The target is cytochrome c556 from Rhodobacterales.

Target sequence: MRKLTILSAAVILSGGVALAQQDPLEAAVEARQSHMELQGMMVGVLGGMARGNMEYDAETAQAAADNLAALASMSHRFYWPEGTAAGEIEDSRALPAIWENPEEFQAHVDQLDEAAAGLVQVAGDGLEAMQAGLGPVGQACGSCHEDFRQSDN

Starting minibinder sequence: PVTEELIEEFIAEFKKYFDDKELPRKLRKLLQERVEENDVDDFSEEELWELFDETFDEFIPKYMR

Predicted starting complex, target first:
Amino acid sequence: MRKLTILSAAVILSGGVALAQQDPLEAAVEARQSHMELQGMMVGVLGGMARGNMEYDAETAQAAADNLAALASMSHRFYWPEGTAAGEIEDSRALPAIWENPEEFQAHVDQLDEAAAGLVQVAGDGLEAMQAGLGPVGQACGSCHEDFRQSDN
Amino acid sequence: PVTEELIEEFIAEFKKYFDDKELPRKLRKLLQERVEENDVDDFSEEELWELFDETFDEFIPKYMR
């Protein structure tokens, strides 16, 4: 469990700057989790329109798809240093399989990249077209998590 | 029972787009918690659906972390 009173008191004495410095491995975990969260936000916008929660708007759907594609196309080069699996970094849920099967992991990254590129082509073409393009995106997200993220049943 | 049925309907609509086993389990648990927290006895079906949509919008980015 994360400590909510995270030393805000202890910090102040040490000149404060030391608490701003982060272990590079922890920074990589935070970075990839932030990247995933941004992708999740775009999926949430598209999913809300797909379910009828939000009125379909072609400009909004296109913008979310464009952002998702930009995120999905970014290199993962900096995100997965060794030593950042679950159990090695407190907040990490990354399974060791990522480093044991890097080509298979990259294939999932590529799957999402391909799915997002497809969604860009159709997201602004109407609700049904956007819904059809969203399916492969959801499948790519889920398949990678099934293989490479620790379950928290 | 009517609330639980609506939760399952909401999850079923979502599963049309996402093939992910962990997501439905965690979402169901969260929706059940939100129903309990909000004392929804007097909610209309529309109000329940709105609660579920808001819950999902908060959930999905964090789930993807």

All structures and binding effects described here were predicted by computation, not measured in a laboratory.

The first candidate carried F56K and ranked far worse than the starting design, which remained the reference. Phe56, in the binder's third helix, had packed against target Arg51. Lysine gave no reliable binding pose, plausibly because it replaced a flat ring with a positive charge beside an arginine.

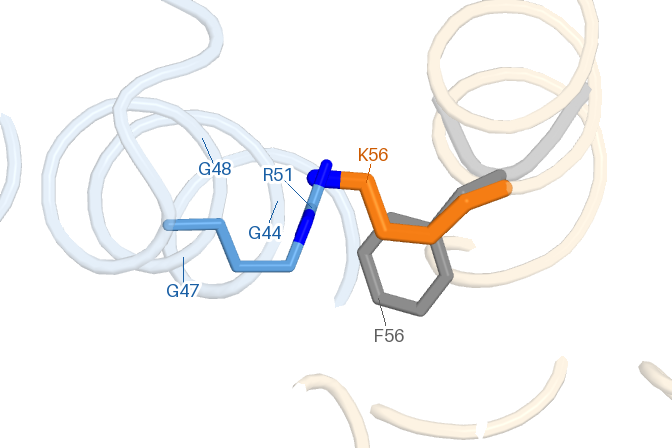
F56K overlaid on the earlier pose near target Gly44, Gly47, Gly48 and Arg51, with the old side chain gray, the new one orange and target residues blue. Dashes in these pictures mark polar contacts in a single prediction; the text goes by what most predictions agree on, which may be fewer bonds.

Y17F, in the first helix, left the ranking about level and was not kept. Tyr17 had touched target Ala50, Gln131 and Leu134 and hydrogen-bonded to Gln131. Phenylalanine retained only the packing on Ala50 and Gln131, suggesting that the hydroxyl was dispensable.

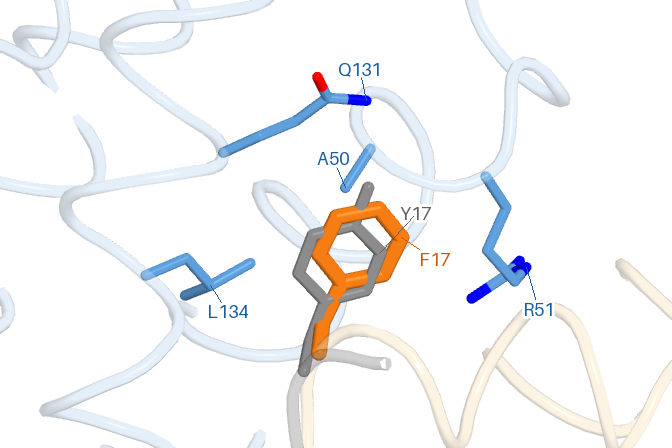
Y17F beside target Ala50, Gln131 and Leu134.

Together, F10K and R25Q were expected to reduce affinity sharply. Binder Phe10 had rested on target Arg51, while Arg25 in the second helix only grazed target Ser151 and Asn153. No dependable complex emerged. Another lysine facing Arg51 was the likelier cause, but neither change was tested alone.

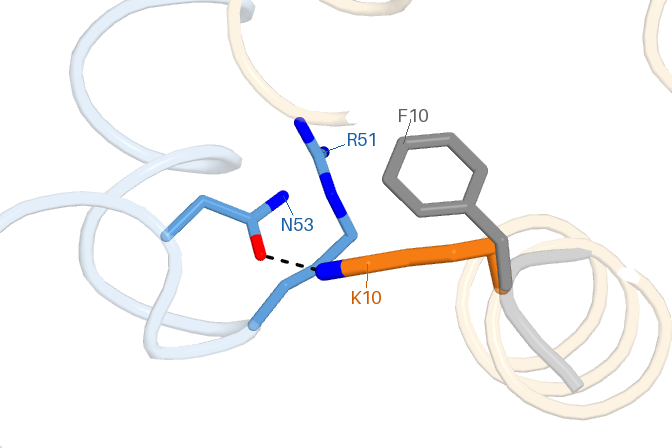
F10K near target Arg51 and Asn53.

The P61N candidate also ranked far worse, with its placement on the target uncertain. Pro61 in the third helix had fitted against target Gly40 and Met41. A polar, more flexible asparagine may have suited that nonpolar spot poorly or altered the local backbone.

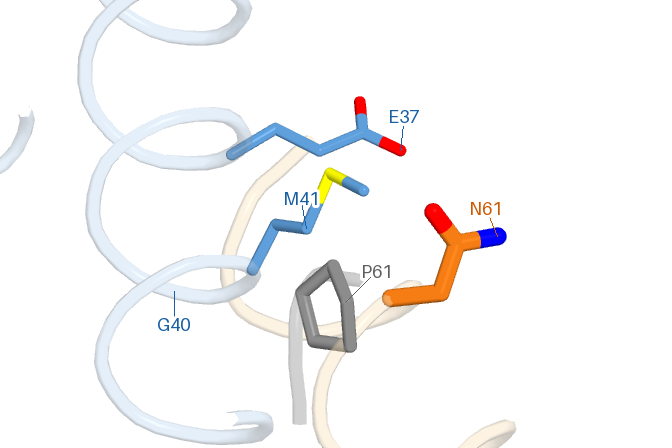
P61N overlaid on the earlier pose near target Glu37, Gly40 and Met41.

K26V made little difference to predicted affinity and was set aside. In the second helix, Lys26 had formed a salt bridge with target Asp152 but lay near the positive Arg93. Valine barely reached Asp152, and losing an attraction and a repulsion together may have evened out.

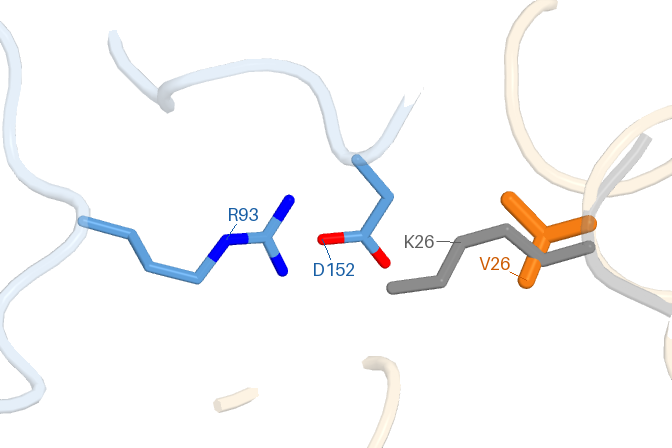
K26V with target Arg93 and Asp152.

A candidate combining Y63F and M64F in the third helix ranked better and became the reference. Phe63 lost the tyrosine's side-chain hydrogen bond to target Arg149 but kept its packing and backbone hydrogen bond. Phe64 preserved the methionine's contacts with target Met36, Gly40 and Cys141 and also reached Val43. Elsewhere, binder Asp20 engaged target His145 and Arg149. Fuller nonpolar packing could explain the gain, although neither change could be credited separately.

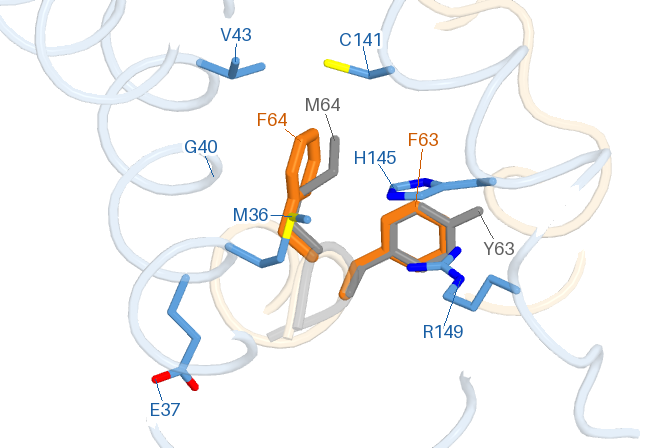
M64F and Y63F among target Met36, Gly40, Val43, Cys141 and Arg149.

D57L was expected to enhance affinity and was carried into the reference. Asp57 in the third helix had scarcely touched target Asn53, whereas leucine packed against Met54, probably a better partner for a hydrophobic side chain. The binder's Phe56 also settled against target Gly44, and its Glu13 against Arg51.

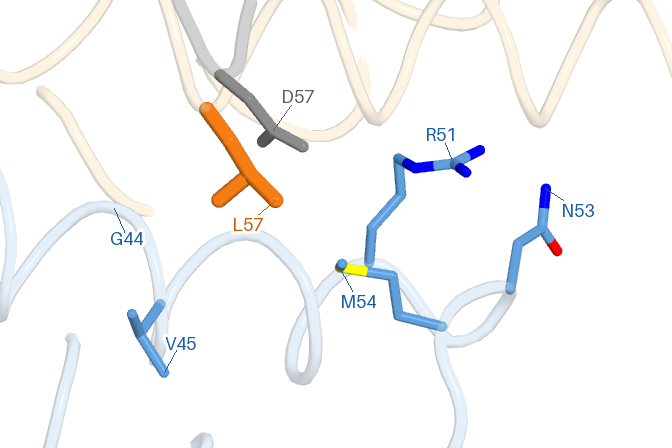
D57L near target Asn53 and Met54.

With F56L and F64A together, the candidate ranked far below the reference and had no trustworthy pose. Binder Phe56 had covered target Gly44, and Phe64 had spanned Met36, Gly40, Val43 and Cys141. Shrinking both rings presumably left gaps over the target helix, though their separate costs were unknown.

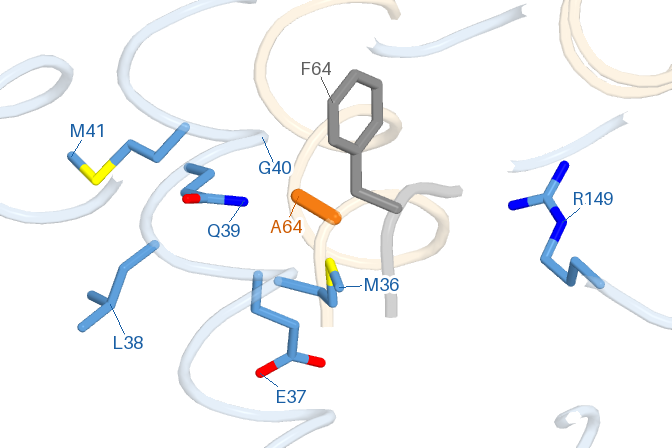
F64A overlaid on the earlier pose near target Met36, Gly40 and Arg149.

Y17V ranked worse and was dropped. Valine still touched target Leu134 but lost the tyrosine's contacts with Ala50 and Gln131. Since phenylalanine had been tolerated here, the reach of the ring seemed more important than its hydrogen bond.

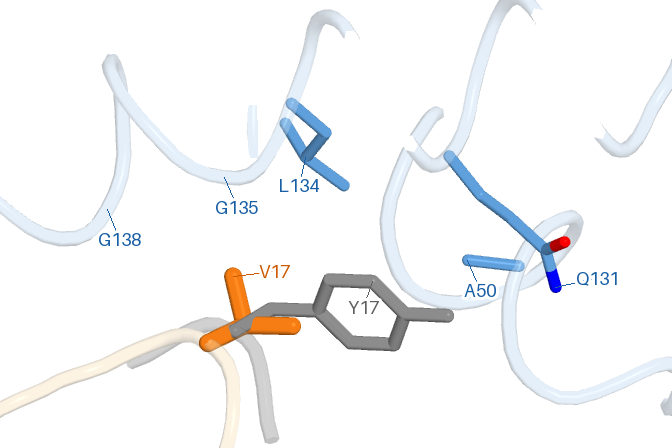
Y17V beside target Ala50, Gln131 and Leu134.

The ranking hardly moved with E22D, so the reference stood. Glu22 in the second helix had formed salt bridges with target Arg93 and Arg149. The shorter aspartate gave up Arg149 and a hydrogen bond to the Asp152 backbone, but kept Arg93 and a hydrogen bond to Ser151. A new salt bridge from binder Lys21 to target Glu146 may have helped compensate.

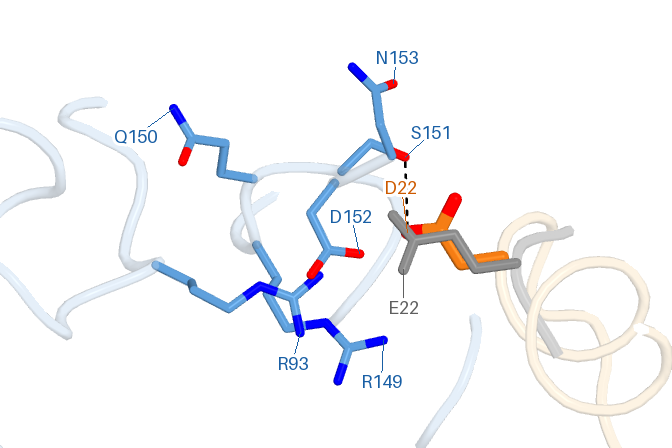
E22D among target Arg93, Arg149, Ser151 and Asp152.

R65M was expected to reduce affinity and was not retained. The binder's terminal Arg65 had made a salt bridge with target Glu37 and a hydrogen bond with Gln33. Methionine merely packed on Glu37, suggesting that this polar patch favored charge and hydrogen bonding over length alone.

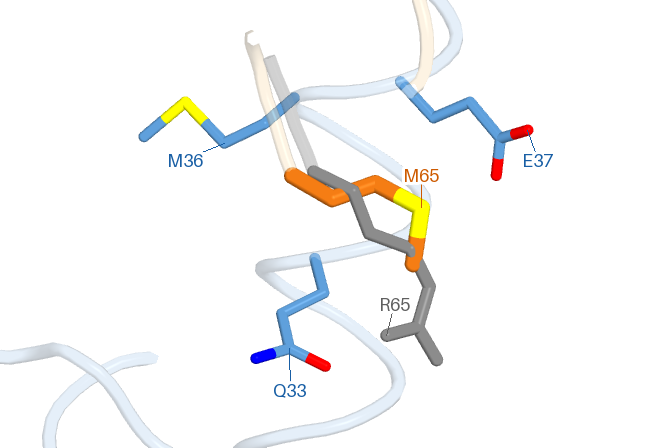
R65M near target Gln33 and Glu37.

The D20E candidate ranked better and took over as the reference. From the loop after the first helix, Asp20 had hydrogen-bonded to target His145 and formed a salt bridge with Arg149. Glutamate kept both interactions and added packing on Gly142 and His145, so its extra methylene probably improved the fit. Binder Lys21 regained its salt bridge to target Glu146, while Glu22 lost its bridge to Arg149.

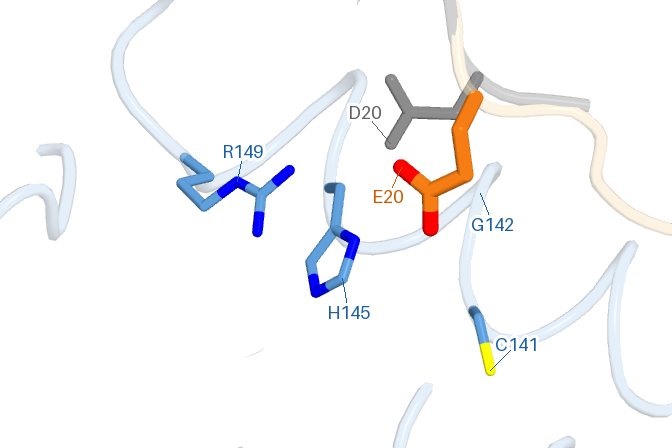
D20E with target Gly142, His145 and Arg149.

Predicted affinity was essentially unchanged by I60V, which was not adopted. Ile60 in the third helix had packed on target Gly44, and valine touched both Gly40 and Gly44. Either branched side chain apparently suited this flat surface.

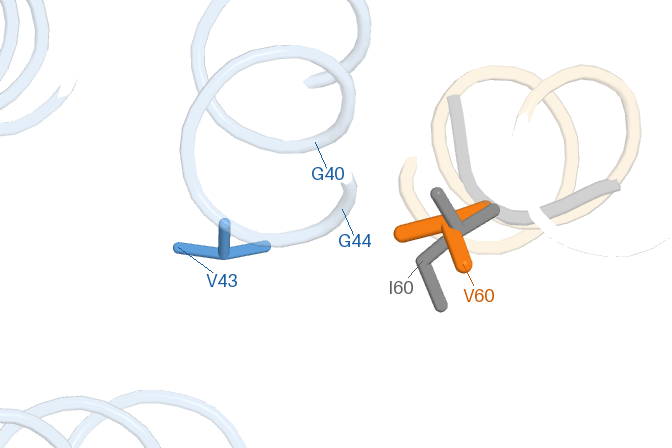
I60V against target Gly40 and Gly44.

Pairing Y17F with F64Q ranked far worse and left the binding pose unresolved. Binder Tyr17 had contacted target Ala50, Gln131 and Leu134, and Phe64 had lain on Gly40, Val43 and Cys141. Because Y17F alone had been neutral in an earlier reference, suspicion fell on the polar glutamine in a nonpolar site.

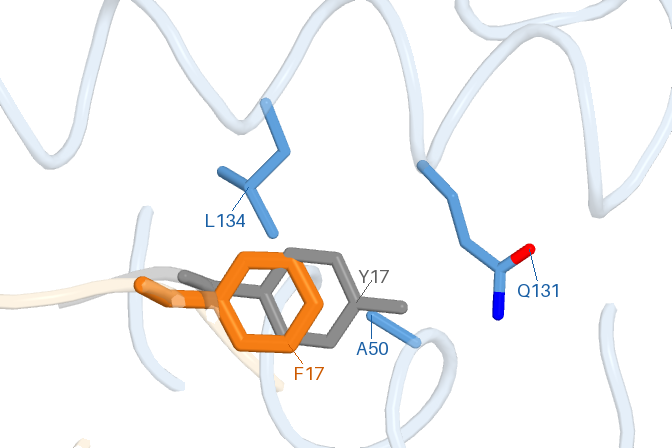
Y17F overlaid on the earlier pose near target Ala50, Gln131 and Leu134.

F56Y ranked alongside the reference without replacing it. Like phenylalanine, tyrosine packed on target Gly44, and it added contact with Gly48 and hydrogen bonds to the backbone of both glycines. These brought no clear benefit, perhaps because burying a hydroxyl costs about as much as its bonds return.

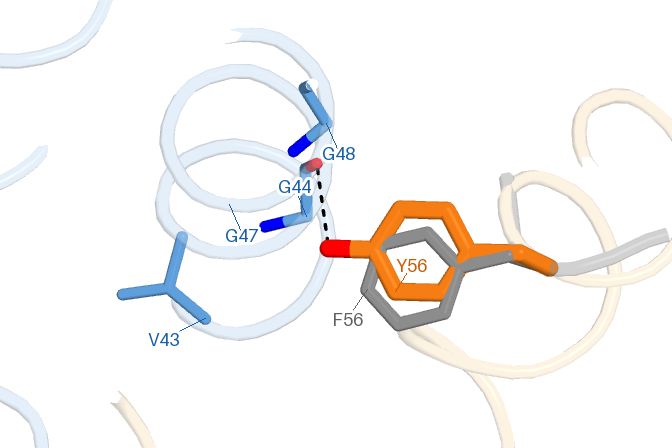
F56Y over target Gly44 and Gly48.

F14L was expected to enhance affinity and joined the reference. Phe14 in the first helix had packed on target Gly47 and Arg51. Leucine kept only Arg51, against which binder Trp49 now also packed. The smaller side chain may have let its neighbors settle, but the contacts did not clearly explain the gain.

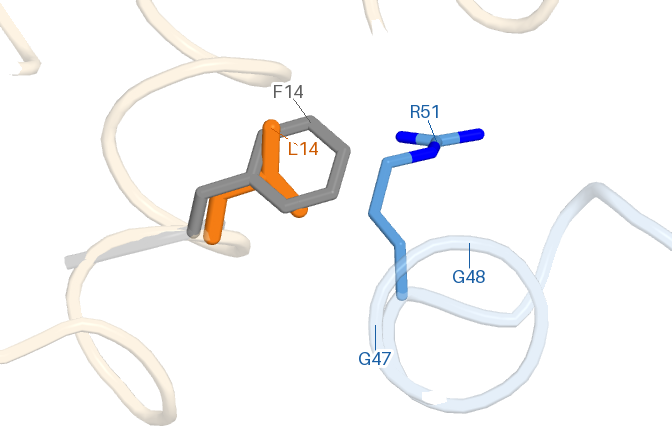
F14L near target Gly47 and Arg51.

The best design overall carried F14L, D20E, D57L, Y63F and M64F. It ranked far better than the starting design, and its interface was modelled with confidence.

Final sequence: PVTEELIEEFIAELKKYFDEKELPRKLRKLLQERVEENDVDDFSEEELWELFDETFLEFIPKFFR

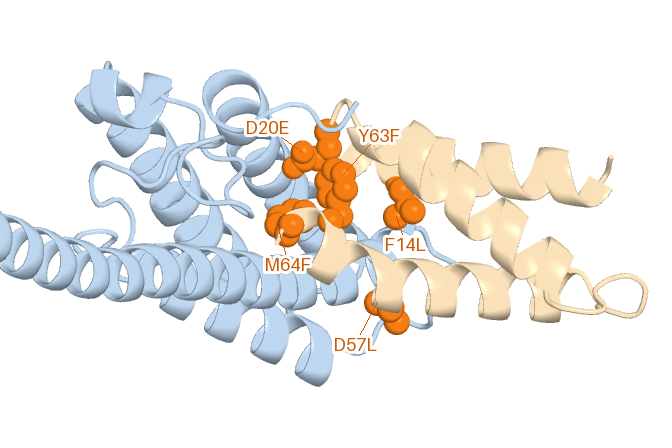
The final complex, with the target pale blue, the binder pale orange and side chains that differ from the start as orange spheres.

The predictions favored a binder that covered the target's glycine-rich helix with nonpolar side chains: an aromatic ring at binder position 56, proline at 61, isoleucine or valine at 60 and, judging from paired changes, phenylalanine at 64. Leucine at 57 suited target Met54, and tyrosine or phenylalanine at 17 reached Ala50 and Gln131. Against target Arg51, the best design placed Phe10 and Leu14, the latter preferred to a bulkier ring.

Around this core, the predictions favored matched charges: glutamate at binder position 20 for target His145 and Arg149, and arginine at 65 for Gln33 and Glu37. Position 22 accepted either acidic residue, and the lysine at 26 was replaceable. The changes to avoid were lysine near target Arg51, asparagine at 61, valine at 17, an uncharged methionine at 65 and, probably, small or polar side chains at 64.